# Mutating a nanobody against an ACT domain-containing protein

The target was an ACT domain-containing protein from Erythrobacteraceae, possibly a single domain of it.

Target sequence: MIELVNFRVTAHSSSGLLCKILGLFAQLGLPAPILQVSLVGVSMRIELSLANFGDARAQIVARKISGFVGVESVTVI

Starting nanobody (VHH) sequence: QVQLVESGGGLVQSGDSLRLSCTASGRILSRSIVGWYRQAPGKRRELVADIYPGGTIEYADSVKGRFTISRDNTKDTVYLQMNSLKPEDTAVYYCNAFDVRSGESYWGKGTQVTVSS

Predicted starting complex, target first:
């Protein structure tokens, strides 16, 4: 049974920002996550799930996501 | 079955250098997140250094500037160069590989590093 990690991102609604977030995963060489994107007011909520590659590593990735301009919050679940 | 083998540990004096190696039997390291963890007696295992398949490298603050992780994909080997060793670096060092294609995580048995003052 493969354990999953989920990144819950709230960000300004922007196709470009979504591409930057997905591009981070590609840059790191991580697999394509399960992706859900929905609108919440003027923001977007992004759920990204993939096989859990390590709790310490997930926190580092969350910090990198939060560093993009337009990202409001990142939660690791 | 994939196996990770660490080597290069030993007893050294403060200020010395050591180089650890981690080799995989299954040629998986080039597509893995490969990390060095360490565990001192009575302490939790901590991540020391990581190298991602894309080449990004991360270090724990306690080792930045002293330790260097590198990967030789032609040998399916990951190295940890440890310079300016301190007694606080004394621990069992473990190699971990998370294979991003399979989703499988692999651990070595560890190699002891002991730094005397």
């Amino acid at each position: 049974m493969i354990e999953l990690v989920n990144f819950r991102v709230t960000a300004h609604s922007s196709s470009g920002l979504l591409c930057k977030i997905l591009g981070l995963f590609a840059q790191l060489g991580l697999p394509a996550p399960i992706l859900q994107v929905s609108l919440v007011g003027v923001s977007m909520r992004i759920e990204l799930s993939l096989a859990n590659f390590g709790d310490a590593r997930a926190q580092i990735v969350a910090r990198k996501i939060s560093g993009f301009v337009g990202v409001e919050s990142v939660t690791v679940i | 079955q994939v196996q990770l083998v660490e080597s290069g540990g030993g007893l050294v004096q403060s200020g010395d250098s050591l180089r650890l190696s981690c080799t995989a039997s299954g040629r998986i390291l080039s597509r893995s997140i490969v990390g060095w963890y360490r565990q001192a007696p009575g302490k939790r295992r901590e991540l020391v250094a990581d190298i991602y398949p894309g080449g990004t490298i991360e270090y724990a603050d306690s080792v930045k500037g002293r330790f260097t992780i590198s990967r030789d994909n032609t040998k399916d080997t990951v190295y940890l160069q440890m310079n300016s060793l301190k007694p606080e670096d004394t621990a069992v060092y473990y190699c971990n590989a998370f294979d991003v294609r399979s989703g499988e995580s692999y651990w070595g048995k560890g190699t002891q590093v002991t730094v005397s003052s």

The site combined target helices, carrying Leu28, Ala56, Arg57, Ile60 and Lys64, with nearby stretches around Gly29 to Pro31 and Ala51 to Phe53. Target Arg57 formed a salt bridge with binder Asp50, made a hydrogen bond with binder Asn96 and lay against binder Ile33. The nanobody's CDR2 covered target Leu28 and Gly29, its CDR3 reached target Pro31 and Ala51 to Phe53, and its framework Leu47 met target Ala56.

All structures and binding effects described here were computed, not measured. Residues are numbered sequentially along each chain, not by an antibody scheme. Each candidate added one mutation to the baseline, meaning the best nanobody up to that point.

## 1. Asn96Tyr

Asn96Tyr, in CDR3, sharply decreased predicted affinity. Asparagine had hydrogen-bonded to target Arg57, whereas the tyrosine candidate could not be placed reliably on the target. A bulky ring may not fit beside that arginine.

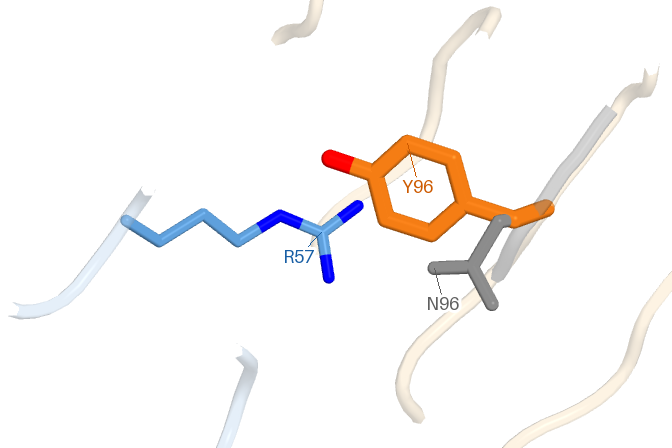
Asn96Tyr laid onto the baseline pose near target Arg57, with the old side chain gray, the new one orange and the target blue. The close-ups each come from a single predicted structure, whose polar contacts are dashed; the description keeps to bonds found in a majority of the models.

## 2. Ile33Val

The CDR1 mutation Ile33Val was predicted to be very harmful. Isoleucine had rested against target Leu30, Phe53 and Arg57, and no dependable binding mode emerged with valine. Valine is only one carbon smaller, which suggests that this hydrophobic contact needs the extra reach.

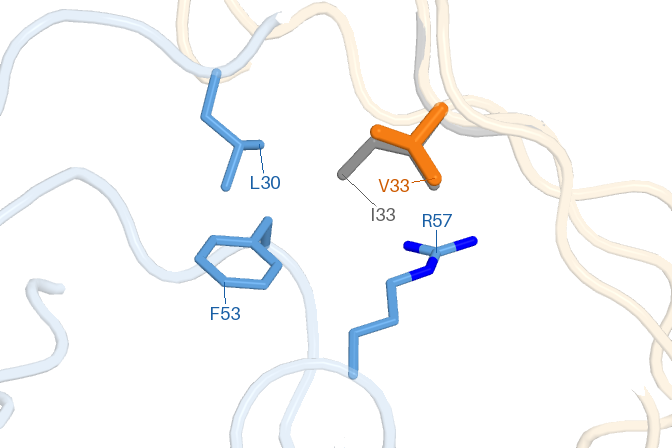
Ile33Val laid onto the baseline pose, with target Leu30, Phe53 and Arg57.

## 3. Val34Tyr

With Val34Tyr, also in CDR1, the modelled interaction got weaker. Valine had only grazed target Arg57. The candidate adopted a different pose, in which tyrosine grazed target Arg63. Such marginal contacts explain little, so the effect may have been indirect.

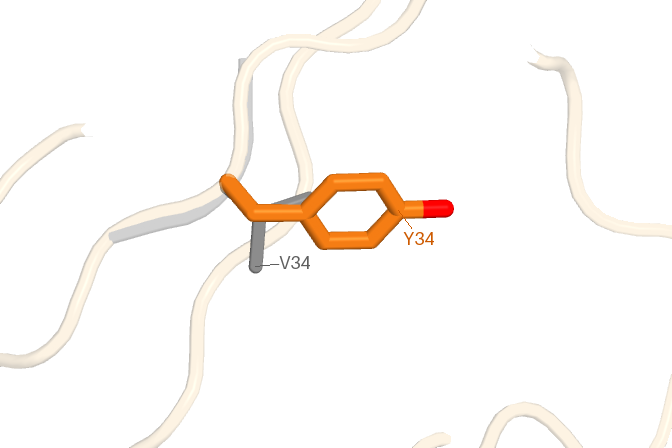
Val34Tyr with the old binder laid onto the new pose, and no target residue close enough to draw.

## 4. Tyr52Lys

The candidate carrying Tyr52Lys in CDR2 was expected to be a much weaker binder. Tyrosine had leaned on target Leu28, and lysine left the pose uncertain. A flexible, charged chain is probably a poor substitute for a ring against leucine.

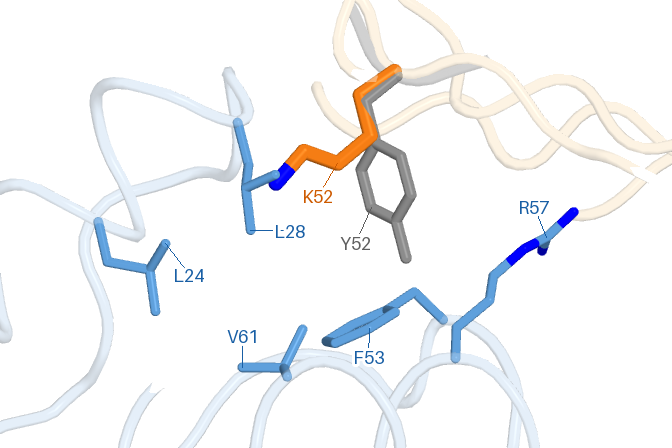
Tyr52Lys laid onto the baseline pose, with target residues including Leu28, Phe53 and Arg57.

## 5. Glu58Thr

Predicted affinity decreased steeply with Glu58Thr in CDR2. Glutamate had lain along target Ile60 and formed a salt bridge with target Lys64, while threonine gave no trustworthy complex. Being short and neutral, it plausibly sacrificed both reach and charge pairing.

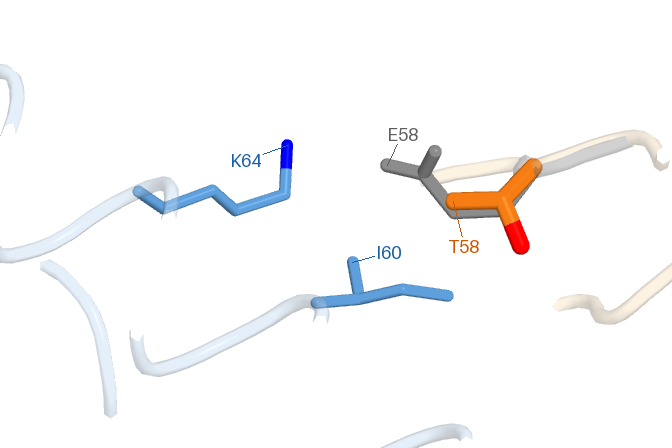
Glu58Thr laid onto the baseline pose, with target Ile60 and Lys64.

## 6. Gly103Gln

Gly103Gln, in CDR3, was predicted to be helpful and joined the baseline. Glycine had scarcely reached target Ala51, but glutamine settled against it. The added surface apparently outweighed losses elsewhere: binder Ile33, Pro53 and Phe98 drew away from target Leu30, Gly29 and Asn52, respectively.

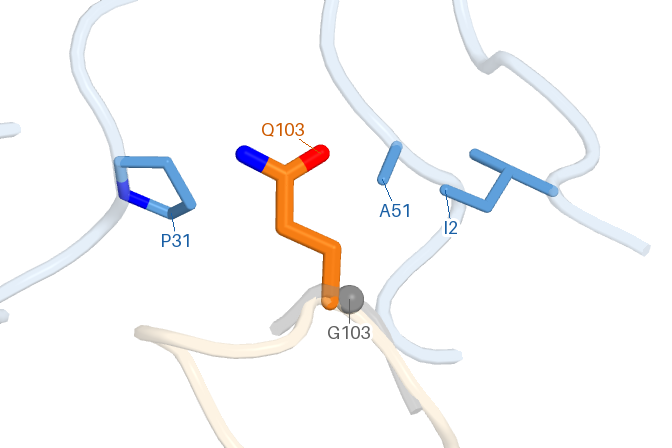
Gly103Gln with target Ile2, Pro31 and Ala51.

## 7. Pro53Tyr

Pro53Tyr, in CDR2, made the modelled interaction much weaker. Proline had only brushed target Leu28 and Gly29, and tyrosine made fuller contact with that glycine, so the contacts do not explain the result. Proline's rigid backbone may help to shape the loop.

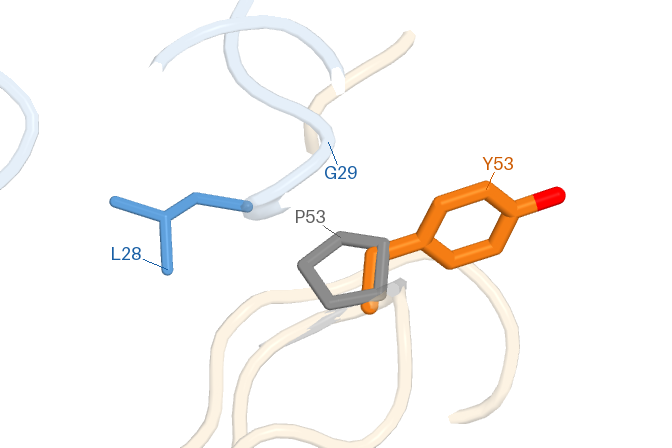
Pro53Tyr with target Leu28 and Gly29.

## 8. Ile33Asp

A large decrease in predicted affinity followed Ile33Asp. In this baseline, isoleucine contacted target Phe53 and Arg57, and the aspartate candidate had no well-defined pose. Although an acid can pair with arginine, burying a short, charged side chain beside phenylalanine is likely to be costly.

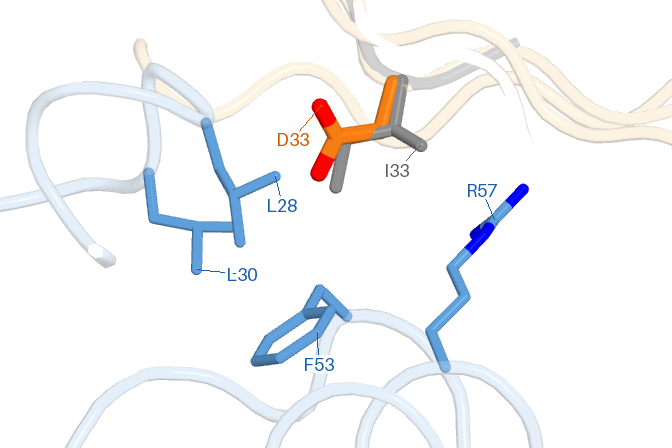
Ile33Asp laid onto the baseline pose, with target Leu28, Leu30, Phe53 and Arg57.

## 9. Tyr52Leu

Tyr52Leu was predicted to be very harmful. Where tyrosine had met target Leu28, leucine yielded no reliable arrangement. Since leucine is nonpolar, hydrophobicity alone seemed insufficient here.

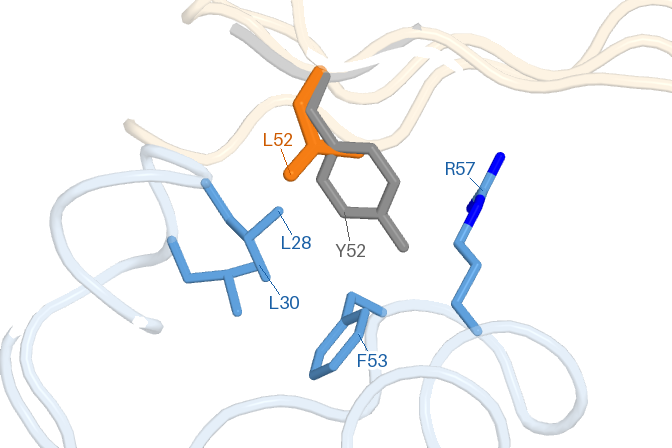
Tyr52Leu laid onto the baseline pose, with target Leu28, Leu30, Phe53 and Arg57.

## 10. Gly54Arg

Gly54Arg, in CDR2, increased predicted affinity and was carried forward with Gly103Gln. Glycine had made only glancing contact with target Gln27 and Leu28. Arginine lay against target Gln27 and Gly29 and hydrogen-bonded to the backbone of that glutamine, probably using surface that glycine could not cover.

Elsewhere, binder Tyr52 gained contact with target Leu30. Binder Phe98 and Gln103 both exchanged target Ala51 for target Asn52, with Gln103 forming a hydrogen bond through its own backbone.

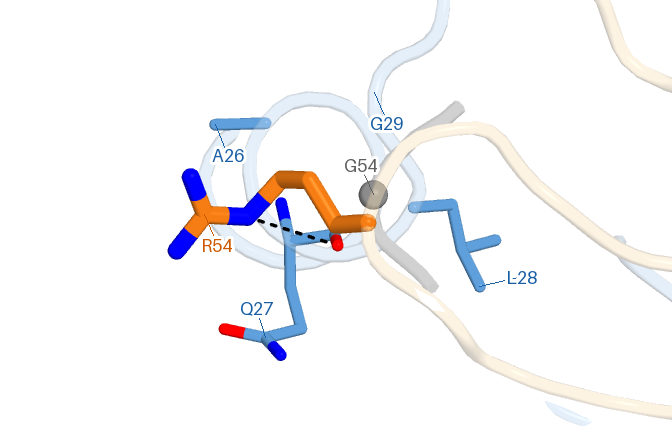
Gly54Arg with target Ala26, Gln27, Leu28 and Gly29.

## 11. Tyr52Phe

Tyr52Phe was predicted to be harmless, but offered no clear gain and was not kept. Phenylalanine preserved the contacts with target Leu28 and Leu30 and added target Ile60, while the backbones of binder Ile33 and Asn96 gained hydrogen bonds to target Arg57. The ring therefore seemed to matter more than its hydroxyl.

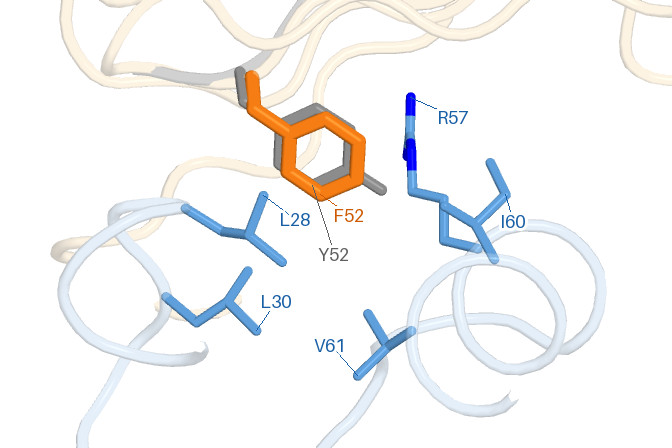
Tyr52Phe with target Leu28, Leu30, Arg57, Ile60 and Val61.

## 12. Ile33Met

Ile33Met left predicted affinity about the same, and the baseline retained isoleucine. That residue was again touching target Leu30 as well as Phe53 and Arg57, and methionine kept the latter pair. Taken with valine and aspartate, this suggests a need for a sufficiently large nonpolar side chain, with some freedom of shape.

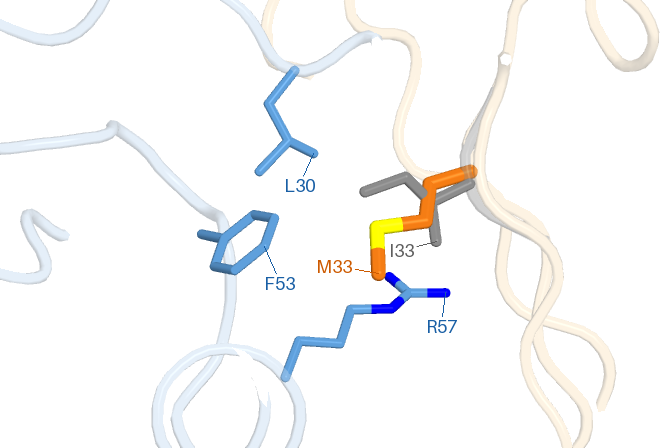
Ile33Met with target Leu30, Phe53 and Arg57.

## 13. Arg54Tyr

The modelled interaction was about as strong with Arg54Tyr, so arginine stayed. Tyrosine remained against target Gly29 but lost both the packing and the hydrogen bond with target Gln27. Neither that bond nor the positive charge appeared essential, and the shared advantage over glycine may lie in covering target Gly29.

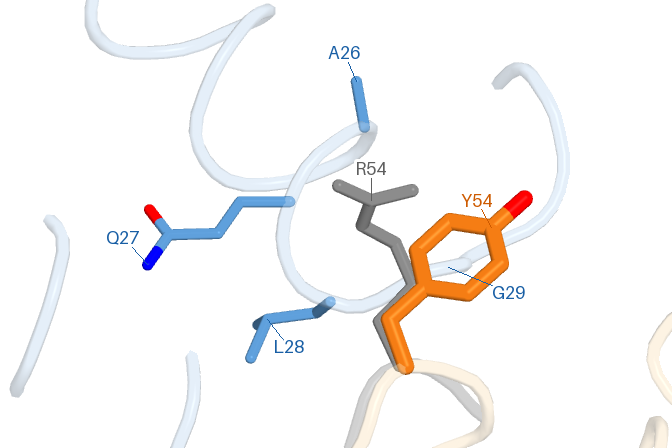
Arg54Tyr with target Ala26, Gln27, Leu28 and Gly29.

## 14. Tyr52Ile

The Tyr52Ile candidate was expected to be a far weaker binder. Tyrosine had spanned target Leu28 and Leu30, but with isoleucine the nanobody's position was unresolved. As with leucine, a branched aliphatic group apparently could not replace a broad, flat ring.

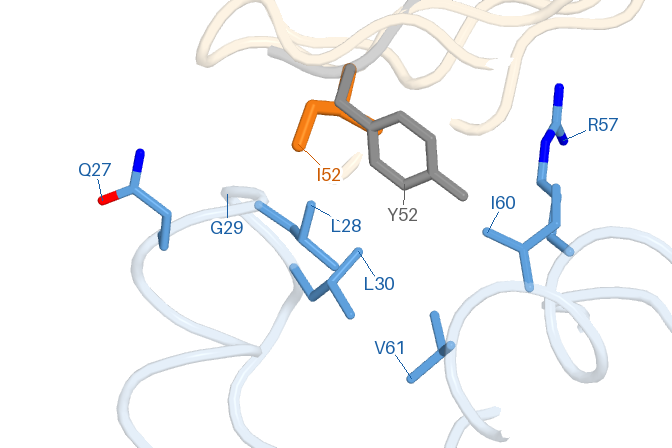
Tyr52Ile laid onto the baseline pose, with target residues including Leu28, Leu30, Arg57 and Ile60.

## 15. Phe98Tyr

With Phe98Tyr in CDR3, the modelled interaction got stronger, and the mutation entered the baseline. The ring kept its contacts with target Pro31, Asn52 and Phe53, and tyrosine added a hydrogen bond to the backbone of target Ala51. Binder Gln103 also regained contact with that alanine. The hydroxyl probably helped by finding a polar partner without disturbing the ring's fit.

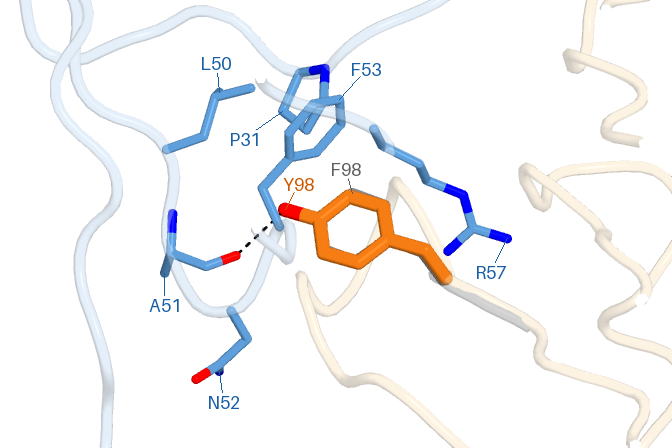
Phe98Tyr with target residues including Pro31, Ala51, Asn52 and Phe53.

## 16. Tyr52Arg

Tyr52Arg greatly decreased predicted affinity. It removed the ring that covered target Leu28 and Leu30, and no credible pose resulted. Arginine is large and has a flat tip, but its charge likely suits these leucines poorly.

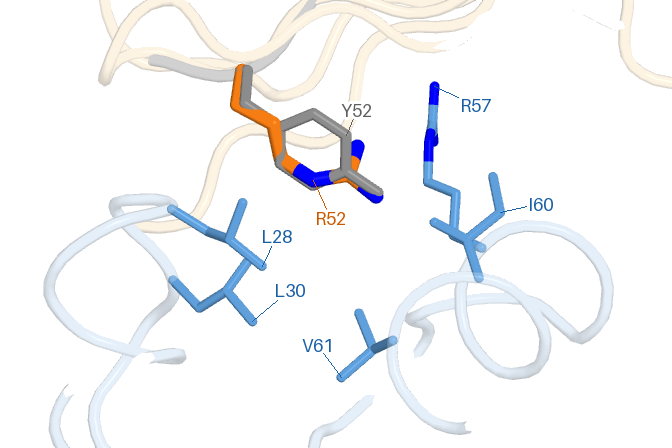
Tyr52Arg laid onto the baseline pose, with target Leu28, Leu30, Arg57, Ile60 and Val61.

## 17. Asn96Thr

Asn96Thr was predicted to be harmful. Asparagine had hydrogen-bonded to target Arg57 through its side chain, whereas threonine did so through its backbone. Binder Tyr37 replaced binder Leu47 against target Ala56, binder Ser105 gained a hydrogen bond to the backbone of target Asn52, and binder Ile33 lost target Leu30. Asparagine seems to position its polar group better than either threonine or the much larger tyrosine.

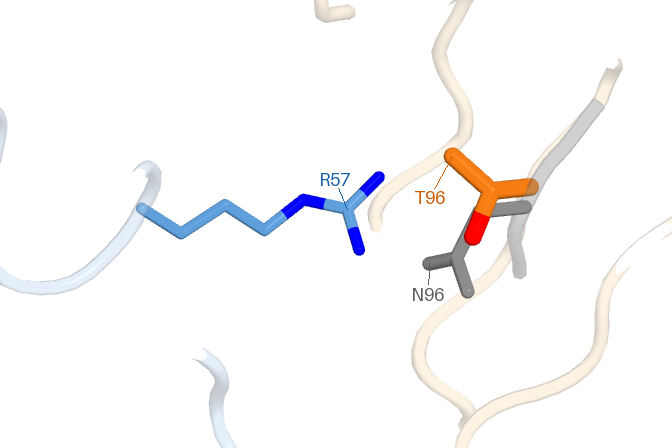
Asn96Thr with target Arg57.

## 18. Tyr52Phe

Tyr52Phe, now on the baseline containing Phe98Tyr, again left predicted affinity essentially unchanged and was not adopted. Phenylalanine kept target Leu28 and Leu30 and added target Ile60, and the backbone hydrogen bonds from binder Ile33 and Asn96 to target Arg57 reappeared. A hydroxyl thus looked useful at binder position 98 but optional at 52.

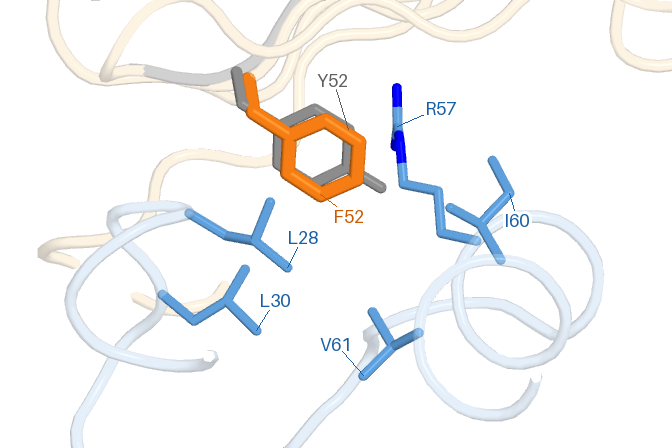
Tyr52Phe with target Leu28, Leu30, Arg57, Ile60 and Val61.

## 19. Tyr52Ala

The modelled interaction got far weaker with Tyr52Ala. Alanine still touched target Leu28 but no longer reached target Leu30. Binder Ile33 exchanged target Phe53 for Leu28, and its backbone gained a hydrogen bond to target Arg57. Binder Pro53 lost target Gly29, and binder Arg54 moved its hydrogen bond from the backbone of target Gln27 to that of Ala26. These shifts apparently could not make up for the missing ring.

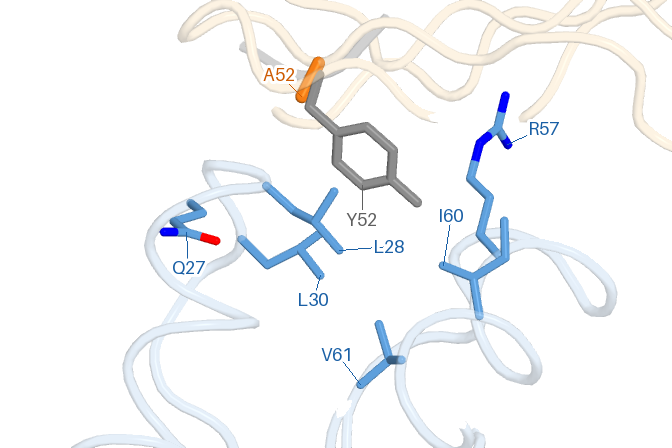
Tyr52Ala with target residues including Gln27, Leu28, Leu30 and Arg57.

## The final design

The best design combined Gly54Arg, Phe98Tyr and Gly103Gln. It was expected to be a much stronger binder than the starting nanobody, and its interface was predicted with confidence.

Final sequence: QVQLVESGGGLVQSGDSLRLSCTASGRILSRSIVGWYRQAPGKRRELVADIYPRGTIEYADSVKGRFTISRDNTKDTVYLQMNSLKPEDTAVYYCNAYDVRSQESYWGKGTQVTVSS

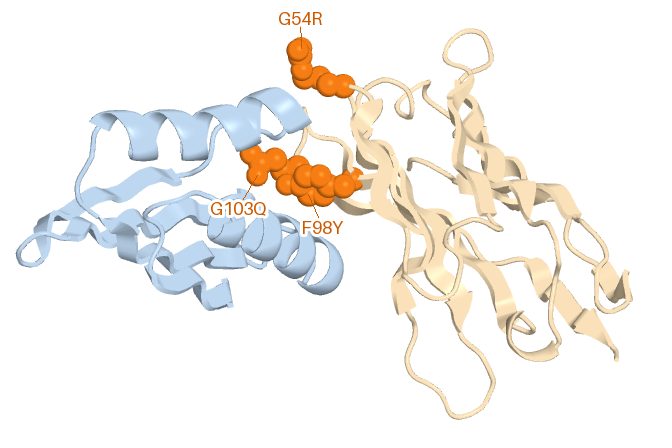
The whole final complex, with the target pale blue, the binder pale orange and the side chains from Gly54Arg, Phe98Tyr and Gly103Gln as orange spheres.

## What this target wants from a binder

The predictions favored a hydrophobic center: tyrosine or phenylalanine at binder position 52 against target Leu28 and Leu30, and isoleucine or methionine at binder position 33 against target Phe53 and Arg57. Around it, they favored well-matched polar partners, with binder Asn96 for target Arg57 and binder Glu58 for target Lys64. Binder Asp50 also paired with target Arg57, although its contribution was never tested by mutation.

The predicted gains came from extending this interface. Binder position 54 suited arginine or tyrosine over target Gly29, and position 98 suited a tyrosine that could hydrogen-bond to the backbone of target Ala51. Position 103 suited glutamine, which in the final model contacted target Pro31 and Ala51 and formed hydrogen bonds with target Ala51 and Asn52.

On the binder, the predictions argued against nonaromatic residues at 52, smaller or acidic ones at 33, threonine at 58 or 96, and tyrosine at 34, 53 or 96.